# Fitting a nanobody to an Acinetobacter DUF7352 protein

This site on the DUF7352 domain-containing protein from Acinetobacter mixes hydrophobic side chains, mostly on strands, with loops rich in glutamine. A binder must cover the former while replacing the hydrogen bonds to water that the latter give up.

Target sequence: MKVVHKFPVTQAWEQTFEVSEGAQVLDIELSDGQPCVWMLIDLNAPKVPLTIFATHTGQLLQHEHGIYIKTLHVFNNLGQNIVTHFFRKP

Starting nanobody: QVQLQESGGGLVQAGGSLRLSCAASGSISSDYRMTWYRQAPGKQREWVATMLSSGSKIYASSVEGRFTLSRDNAKNTVYLQMNSLKPEDTAVYYCNLDLPFASYWGQGTQVTVSS

Co-folded model of the target and the binder:
Amino acid sequence: MKVVHKFPVTQAWEQTFEVSEGAQVLDIELSDGQPCVWMLIDLNAPKVPLTIFATHTGQLLQHEHGIYIKTLHVFNNLGQNIVTHFFRKP
Amino acid sequence: QVQLQESGGGLVQAGGSLRLSCAASGSISSDYRMTWYRQAPGKQREWVATMLSSGSKIYASSVEGRFTLSRDNAKNTVYLQMNSLKPEDTAVYYCNLDLPFASYWGQGTQVTVSS
Repeated sequence: MKVVHKFPVTQAWEQTFEVSEGAQVLDIELSDGQPCVWMLIDLNAPKVPLTIFATHTGQLLQHEHGIYIKTLHVFNNLGQNIVTHFFRKP
Repeated sequence: QVQLQESGGGLVQAGGSLRLSCAASGSISSDYRMTWYRQAPGKQREWVATMLSSGSKIYASSVEGRFTLSRDNAKNTVYLQMNSLKPEDTAVYYCNLDLPFASYWGQGTQVTVSS
């Protein structure tokens, strides 16, 4: 049995979600001004960690970049237009 | 809101040392990237060194072996120890604190290295 779940994405360069084995990242986007990630979850599969990480344009990547997910453009409350690239760790 | 203040710049002779500080005011988590940039008059801003949220440190090749990053989380302060200074290191040094959805900059501190 599969369902789409939404998780908040915080001000962290890496974050780990406990999700079903084989979960698929569908999108990262703003929901009511909050960055979120949507995942396709198998309710019958065991829970495993899934890690996403972020970087800015021009920043060095220290590790294998993994699988690209999305580039998000956020206009924040400091008046900045921040561009953030998200990847899934393998 | 986070505000950054650089200090520790000044005039020093070649071969000398300076320690720059970047103090953050406000509540700040340890999950940030702190970068030092420098800019000499008439030149583009140049990346110098970055402390990653993991605590890993990376340096531009022009400063590696001479400059060292360190952090004091109790004081919300990041340091750049600059040794074996050269006239080419003369610049305004800026600290930058990056989060995935925000970026903060200090006002800069002047470093002048005389021959």

Numbering is sequential along each chain, without an antibody scheme. Every structure and outcome here comes from computation, with no laboratory measurement. Each mutant is compared with the parent sequence, the best design so far.

## Leu99 to Asp, Pro100 to Arg

If these CDR3 replacements are applied, predicted binding falls sharply. In the parent, both backbones hydrogen-bond to target His56, and Pro100 nestles against target Gln11, Ala12 and Trp13. The mutant has no reliable pose; charged side chains may fit this snug spot poorly.

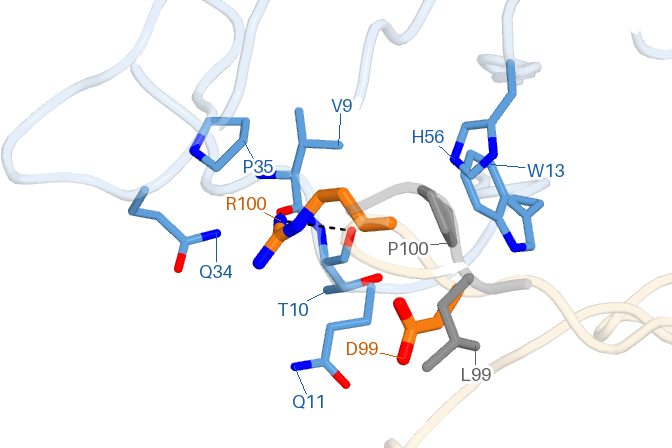
Leu99 to Asp and Pro100 to Arg near target Gln11, Trp13 and His56, with old side chains gray, new ones orange and target residues blue. In every panel, a dashed line is a polar contact in that particular model; the description keeps to bonds found in a majority of the models.

## Ser56 to Thr

There is reason to expect that this CDR2 replacement makes binding neither stronger nor weaker. Serine grazes target Gln62 and threonine hydrogen-bonds to it, perhaps gaining little over water.

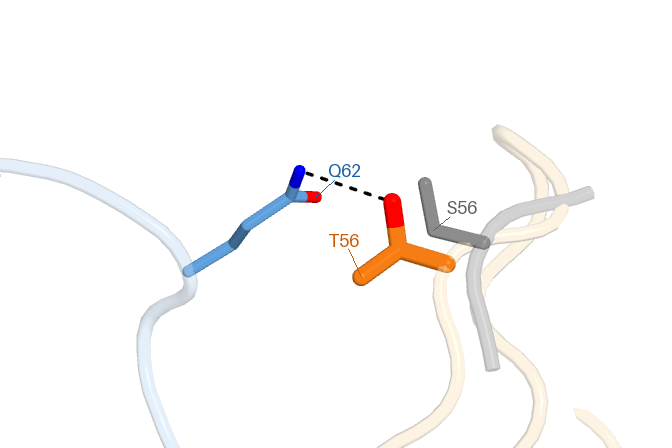
Ser56 to Thr beside target Gln62.

## Arg33 to Val, Phe101 to Asp

For this mutant, we'd expect much weaker binding than the parent's. Arg33, in CDR1, lies against target Trp13 and hydrogen-bonds to target Gln59. Phe101, in CDR3, fills a largely hydrophobic pocket of target Val9, Gln11, Pro35, Val74 and Phe86, where a carboxylate should be costly. No dependable pose emerges, and either replacement could be responsible.

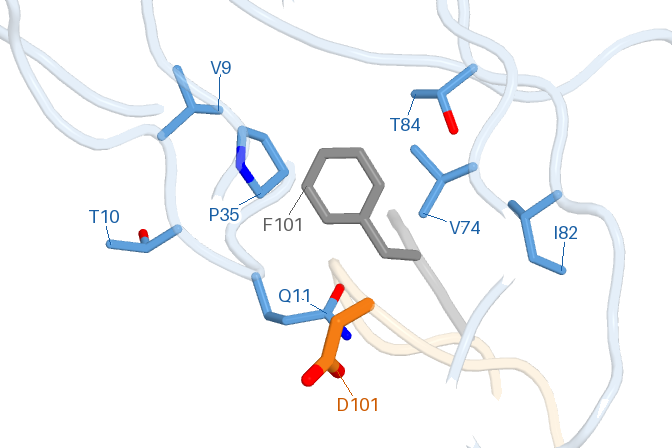
Phe101 to Asp, overlaid on the parent's pose, among target Val9, Pro35 and Val74.

## Asp31 to Trp, Pro100 to Tyr

With these replacements, modelled binding drops steeply. Asp31, in CDR1, touches target Ala12 and hydrogen-bonds to the target's Trp13 backbone, close to where Pro100 sits. The mutant cannot be placed with confidence, possibly because the large rings crowd this loop.

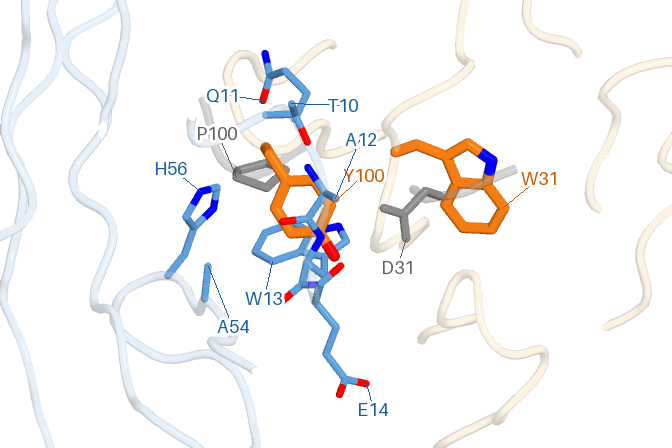
Asp31 to Trp and Pro100 to Tyr, overlaid on the parent's pose, near target Ala12 and Trp13.

## Ser56 to His

We have reason to expect unchanged binding from this replacement. Like threonine, histidine turns a glancing contact with target Gln62 into a hydrogen bond, to no evident benefit.

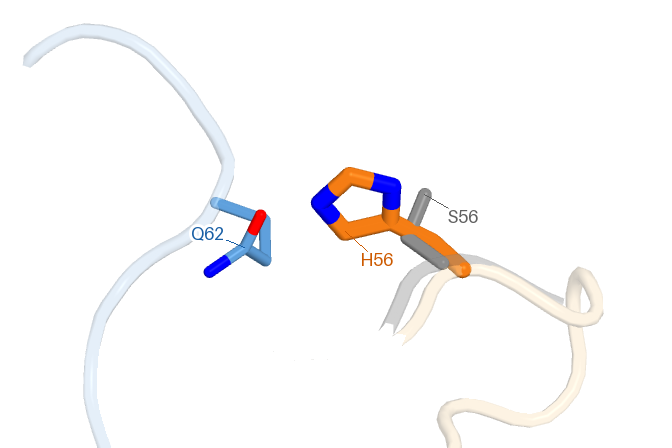
Binder Ser56 to His beside target Gln62.

## Ser54 to Asp

For this CDR2 mutant, we'd expect binding on par with the parent's. Serine makes no steady contact, whereas aspartate hydrogen-bonds to target Gln62. Binder Arg33 stops lying against target Gln59, which may offset the gain.

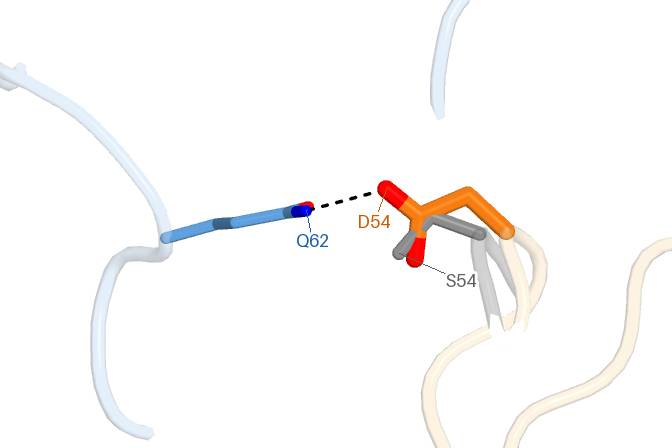
Ser54 to Asp beside target Gln62.

## Arg33 to Pro, Ala102 to Gly

If both are applied, predicted binding goes far down, and the pose becomes uncertain. Proline cannot reproduce arginine's hydrogen bond to target Gln59. Ala102 only brushes the target around Asn76, but glycine there might loosen CDR3.

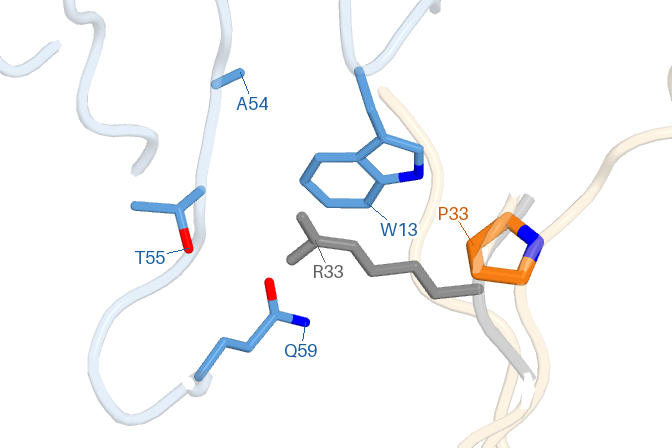
Arg33 to Pro, overlaid on the parent's pose, near target Trp13 and Gln59.

## Asp31 to Gly, Arg33 to Ser

There is reason to expect that this pair weakens binding. Gly31 bonds to target Trp13 through its backbone, but Ser33 scarcely reaches target Trp13 or Gln59. CDR3 also loses contact with target Asn76, Gln80 and Leu78, suggesting that CDR1 helps seat it.

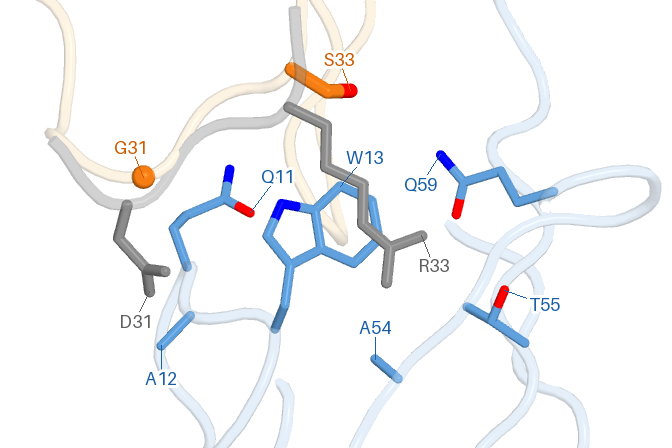
Asp31 to Gly and Arg33 to Ser near target Ala12, Trp13 and Gln59.

## Asp31 to Glu, Tyr32 to Lys

Here we'd expect binding similar to the parent's. Glu31 preserves the bond to the target's Trp13 backbone and reaches target Gln11, while Lys32, like tyrosine, only skims Trp13. Keeping the acid and changing a marginal neighbor appears harmless.

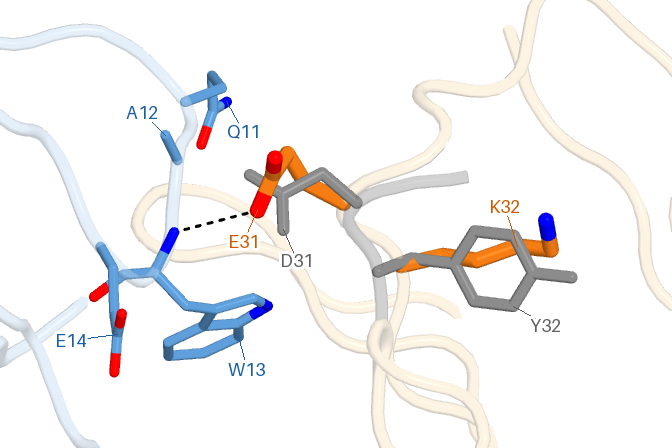
Asp31 to Glu and Tyr32 to Lys near target Gln11, Ala12 and Trp13.

## Ser103 to Leu

With this CDR3 replacement, computed binding goes down. Leucine keeps the backbone hydrogen bond to target Gln80 and adds contact with target Ile82, so the contacts do not explain the loss.

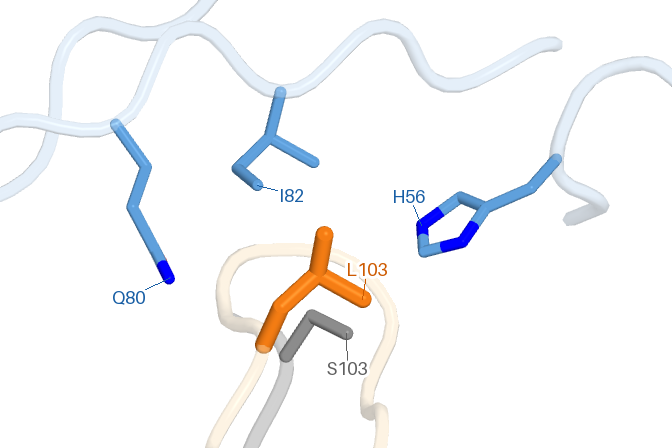
Ser103 to Leu near target Gln80 and Ile82.

## Asp98 to Asn, Ala102 to Phe

We have reason to expect that these CDR3 replacements leave binding level. Asn98 rests against target Trp13 and His56 but loses aspartate's hydrogen bonds to both and to Gln59. Phe102 covers target Gln11, Asn76 and Leu78 more fully than alanine, perhaps compensating.

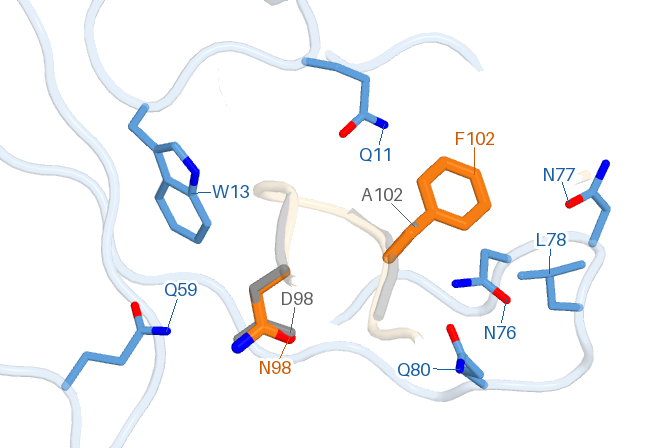
Asp98 to Asn and Ala102 to Phe near target Trp13, Gln59, Asn76 and Leu78.

## Asp31 to Glu, Phe101 to Gln

For this mutant, we'd expect far weaker binding, and no trustworthy pose is found. Glu31 is tolerated alongside Lys32, so suspicion falls on Gln101. Even an uncharged polar side chain seems a poor substitute for the ring in the target's hydrophobic pocket.

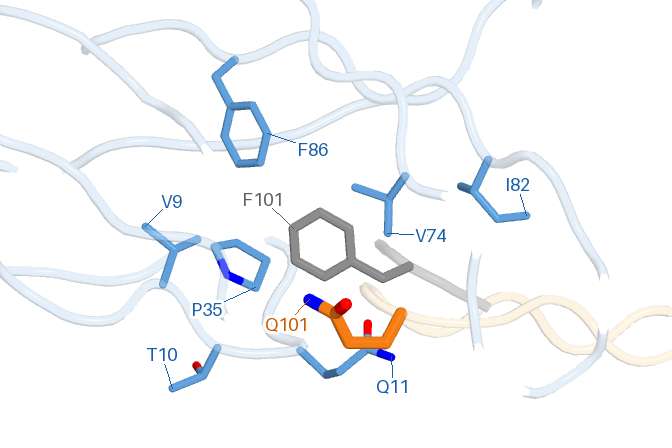
Phe101 to Gln, overlaid on the parent's pose, among target Val9, Val74 and Phe86.

## Phe101 to Pro, Ser103 to Gly

If these are applied, predicted binding falls a long way, leaving the binder's placement unresolved. Proline is nonpolar but probably too short for the pocket, and it lacks a backbone NH. Glycine may also loosen the stretch that bonds to target Gln80.

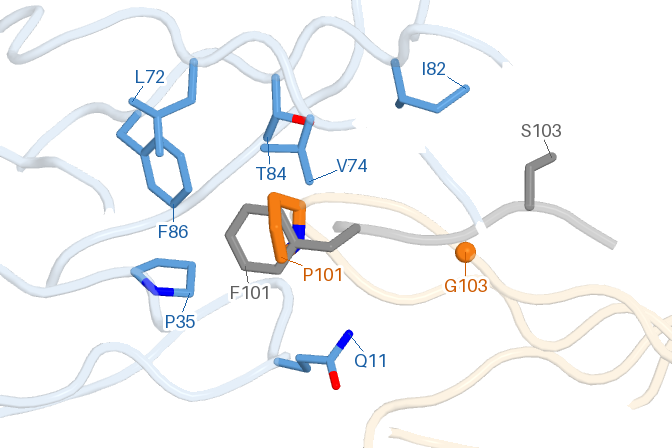
Phe101 to Pro and Ser103 to Gly near target Pro35, Val74 and Phe86.

## Asp98 to Thr, Ala102 to Asp

There is reason to expect that this pair strengthens binding, and it becomes the parent sequence. Thr98 lies against target Trp13 and His56, giving up hydrogen bonds to them but keeping the one to Gln59. Asp102 hydrogen-bonds to target Asn76, which alanine only brushes. A carboxylate suits that amide, though neither replacement is tested alone.

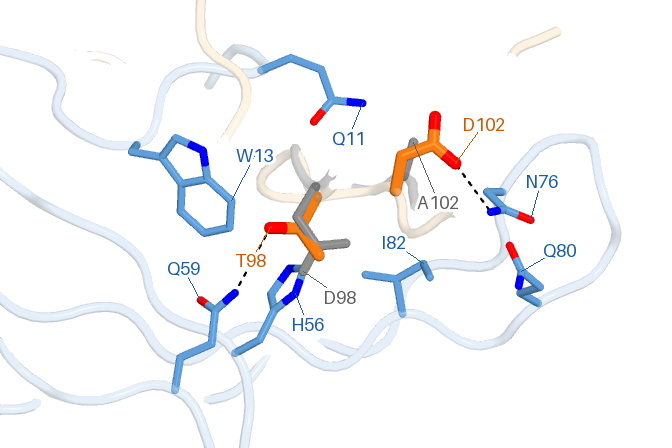
Asp98 to Thr and Ala102 to Asp near target His56, Gln59 and Asn76.

## Leu52 to Tyr, Ser56 to Thr

For this CDR2 mutant, we'd expect stronger binding than the parent's, so both replacements are carried forward. Leucine touches only target Gln62, whereas tyrosine spans Gln59, Leu60 and Gln62 and hydrogen-bonds to the Leu60 backbone. Binder Arg33 and Asp102 gain bonds to target Thr55 and Gln11, respectively. Thr56 hardly meets the target and is neutral in the starting design, making tyrosine the likelier cause.

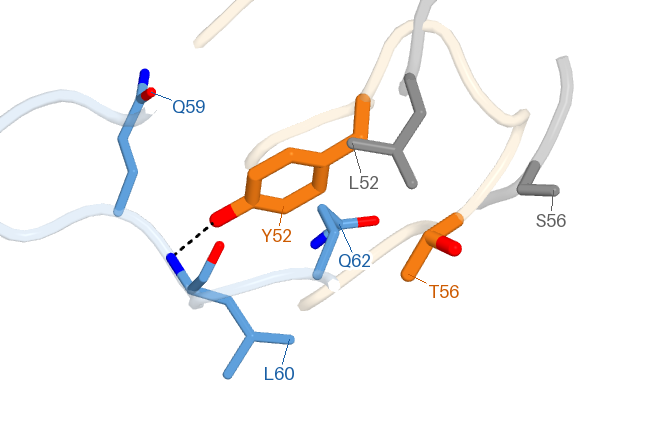
Leu52 to Tyr and Ser56 to Thr near target Gln59, Leu60 and Gln62.

## Tyr52 to Gln, Asp102 to Glu

With these replacements, modelled binding declines. Gln52 retains contact only with target Gln62, and Glu102 loses aspartate's hydrogen bonds to target Gln11 and Asn76. The charge is unchanged at 102, so side-chain length may matter, although the lost ring could also explain the result.

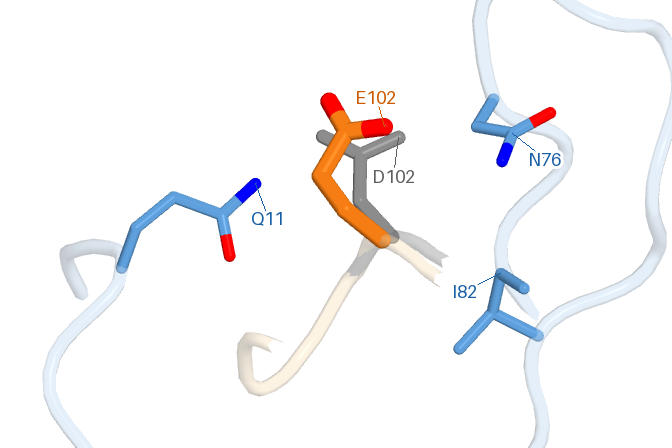
Asp102 to Glu near target Gln11, Asn76 and Ile82.

## Ser54 to Asp, with Tyr52 present

We have reason to expect stronger binding from this replacement, which joins the parent sequence. Serine and aspartate both hydrogen-bond to target Gln62 here, but binder Arg33 now bonds to it too. The acid may help orient the arginine. Since the same replacement is neutral in the starting design, its value evidently depends on context.

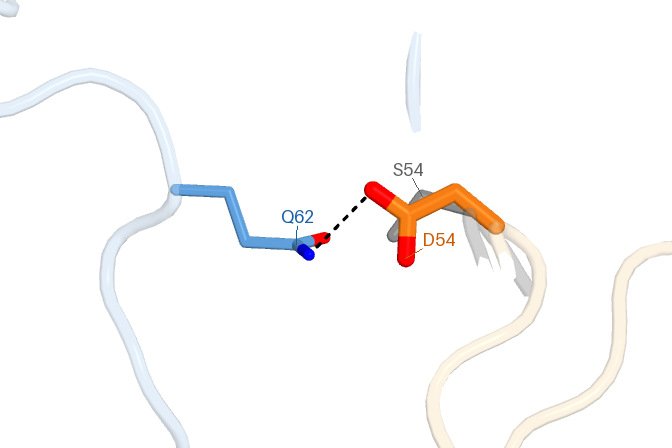
Ser54 to Asp beside target Gln62.

## Tyr52 to Leu, Leu99 to Ser

For this mutant, we'd expect binding far below the parent's. Leu52 merely grazes target Gln62, and binder Arg33 and Asp54 lose hydrogen bonds along that loop. Ser99 keeps the backbone bond to target His56 but trades leucine's packing against target Gln11 for a hydrogen bond. Both changes may contribute.

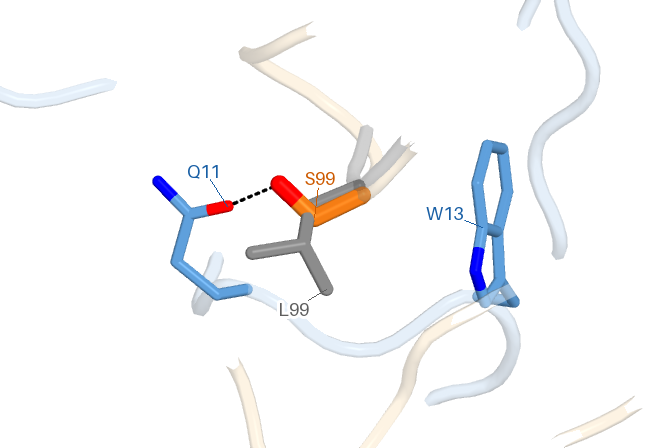
Leu99 to Ser near target Gln11 and Trp13.

## Arg33 to Ile, Thr50 to Leu

If these are applied, predicted binding drops sharply. Ile33 still touches target Trp13 but cannot make arginine's hydrogen bonds to target Ala54, Thr55, Gln59 and Gln62. Leu50, in CDR2, reaches target Leu60 as threonine does not, while binder Tyr52 loses its hold there. Hydrophobic contact seems a poor exchange for this polar network.

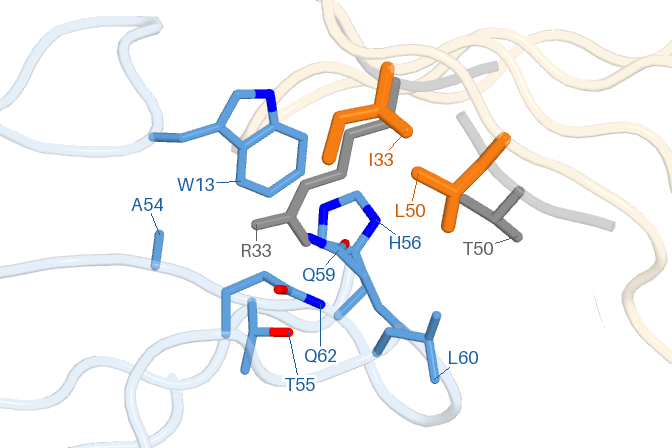
Arg33 to Ile and Thr50 to Leu near target Trp13, Gln59, Leu60 and Gln62.

## The resulting design

The best design carries Tyr52, Asp54, Thr56, Thr98 and Asp102. It is predicted to bind far better than the starting nanobody, with a confidently modelled interface.

Final sequence: QVQLQESGGGLVQAGGSLRLSCAASGSISSDYRMTWYRQAPGKQREWVATMYSDGTKIYASSVEGRFTLSRDNAKNTVYLQMNSLKPEDTAVYYCNLTLPFDSYWGQGTQVTVSS

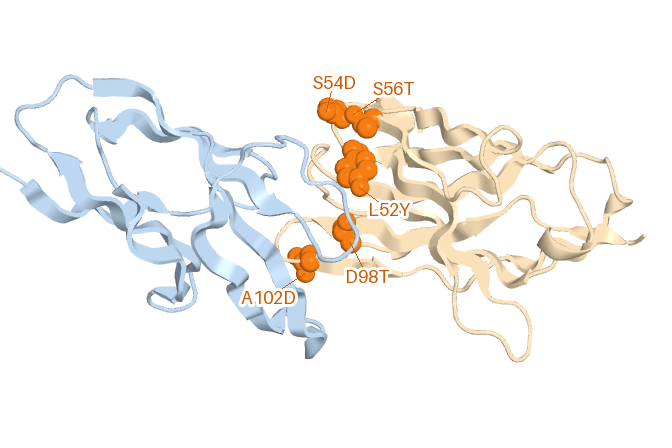
The final complex, with the target pale blue, the binder pale orange and side chains that differ from the start as orange spheres.

## What this target wants

The predictions favor a CDR3 with an aromatic ring at 101, filling the pocket formed by target Val9, Pro35, Val74 and Phe86. Beside it, they favor compact Pro100 and Leu99, whose backbones bond to target His56, and Thr98 paired with a short acid at 102 that meets target Gln11 and Asn76.

Along the target loop from His56 to Gln62, they favor a long hydrogen-bond donor, Arg33, together with the ring and hydroxyl of Tyr52 and, in that setting, Asp54. Binder position 56 appears permissive, as do 31 and 32 when the acid at 31 is kept.

They disfavor leucine at 103 and every mutant that replaces Arg33, Leu99, Pro100, Phe101 or Tyr52, although those five are only ever replaced alongside another residue. An added hydrogen bond or hydrophobic contact does not by itself guarantee stronger predicted binding.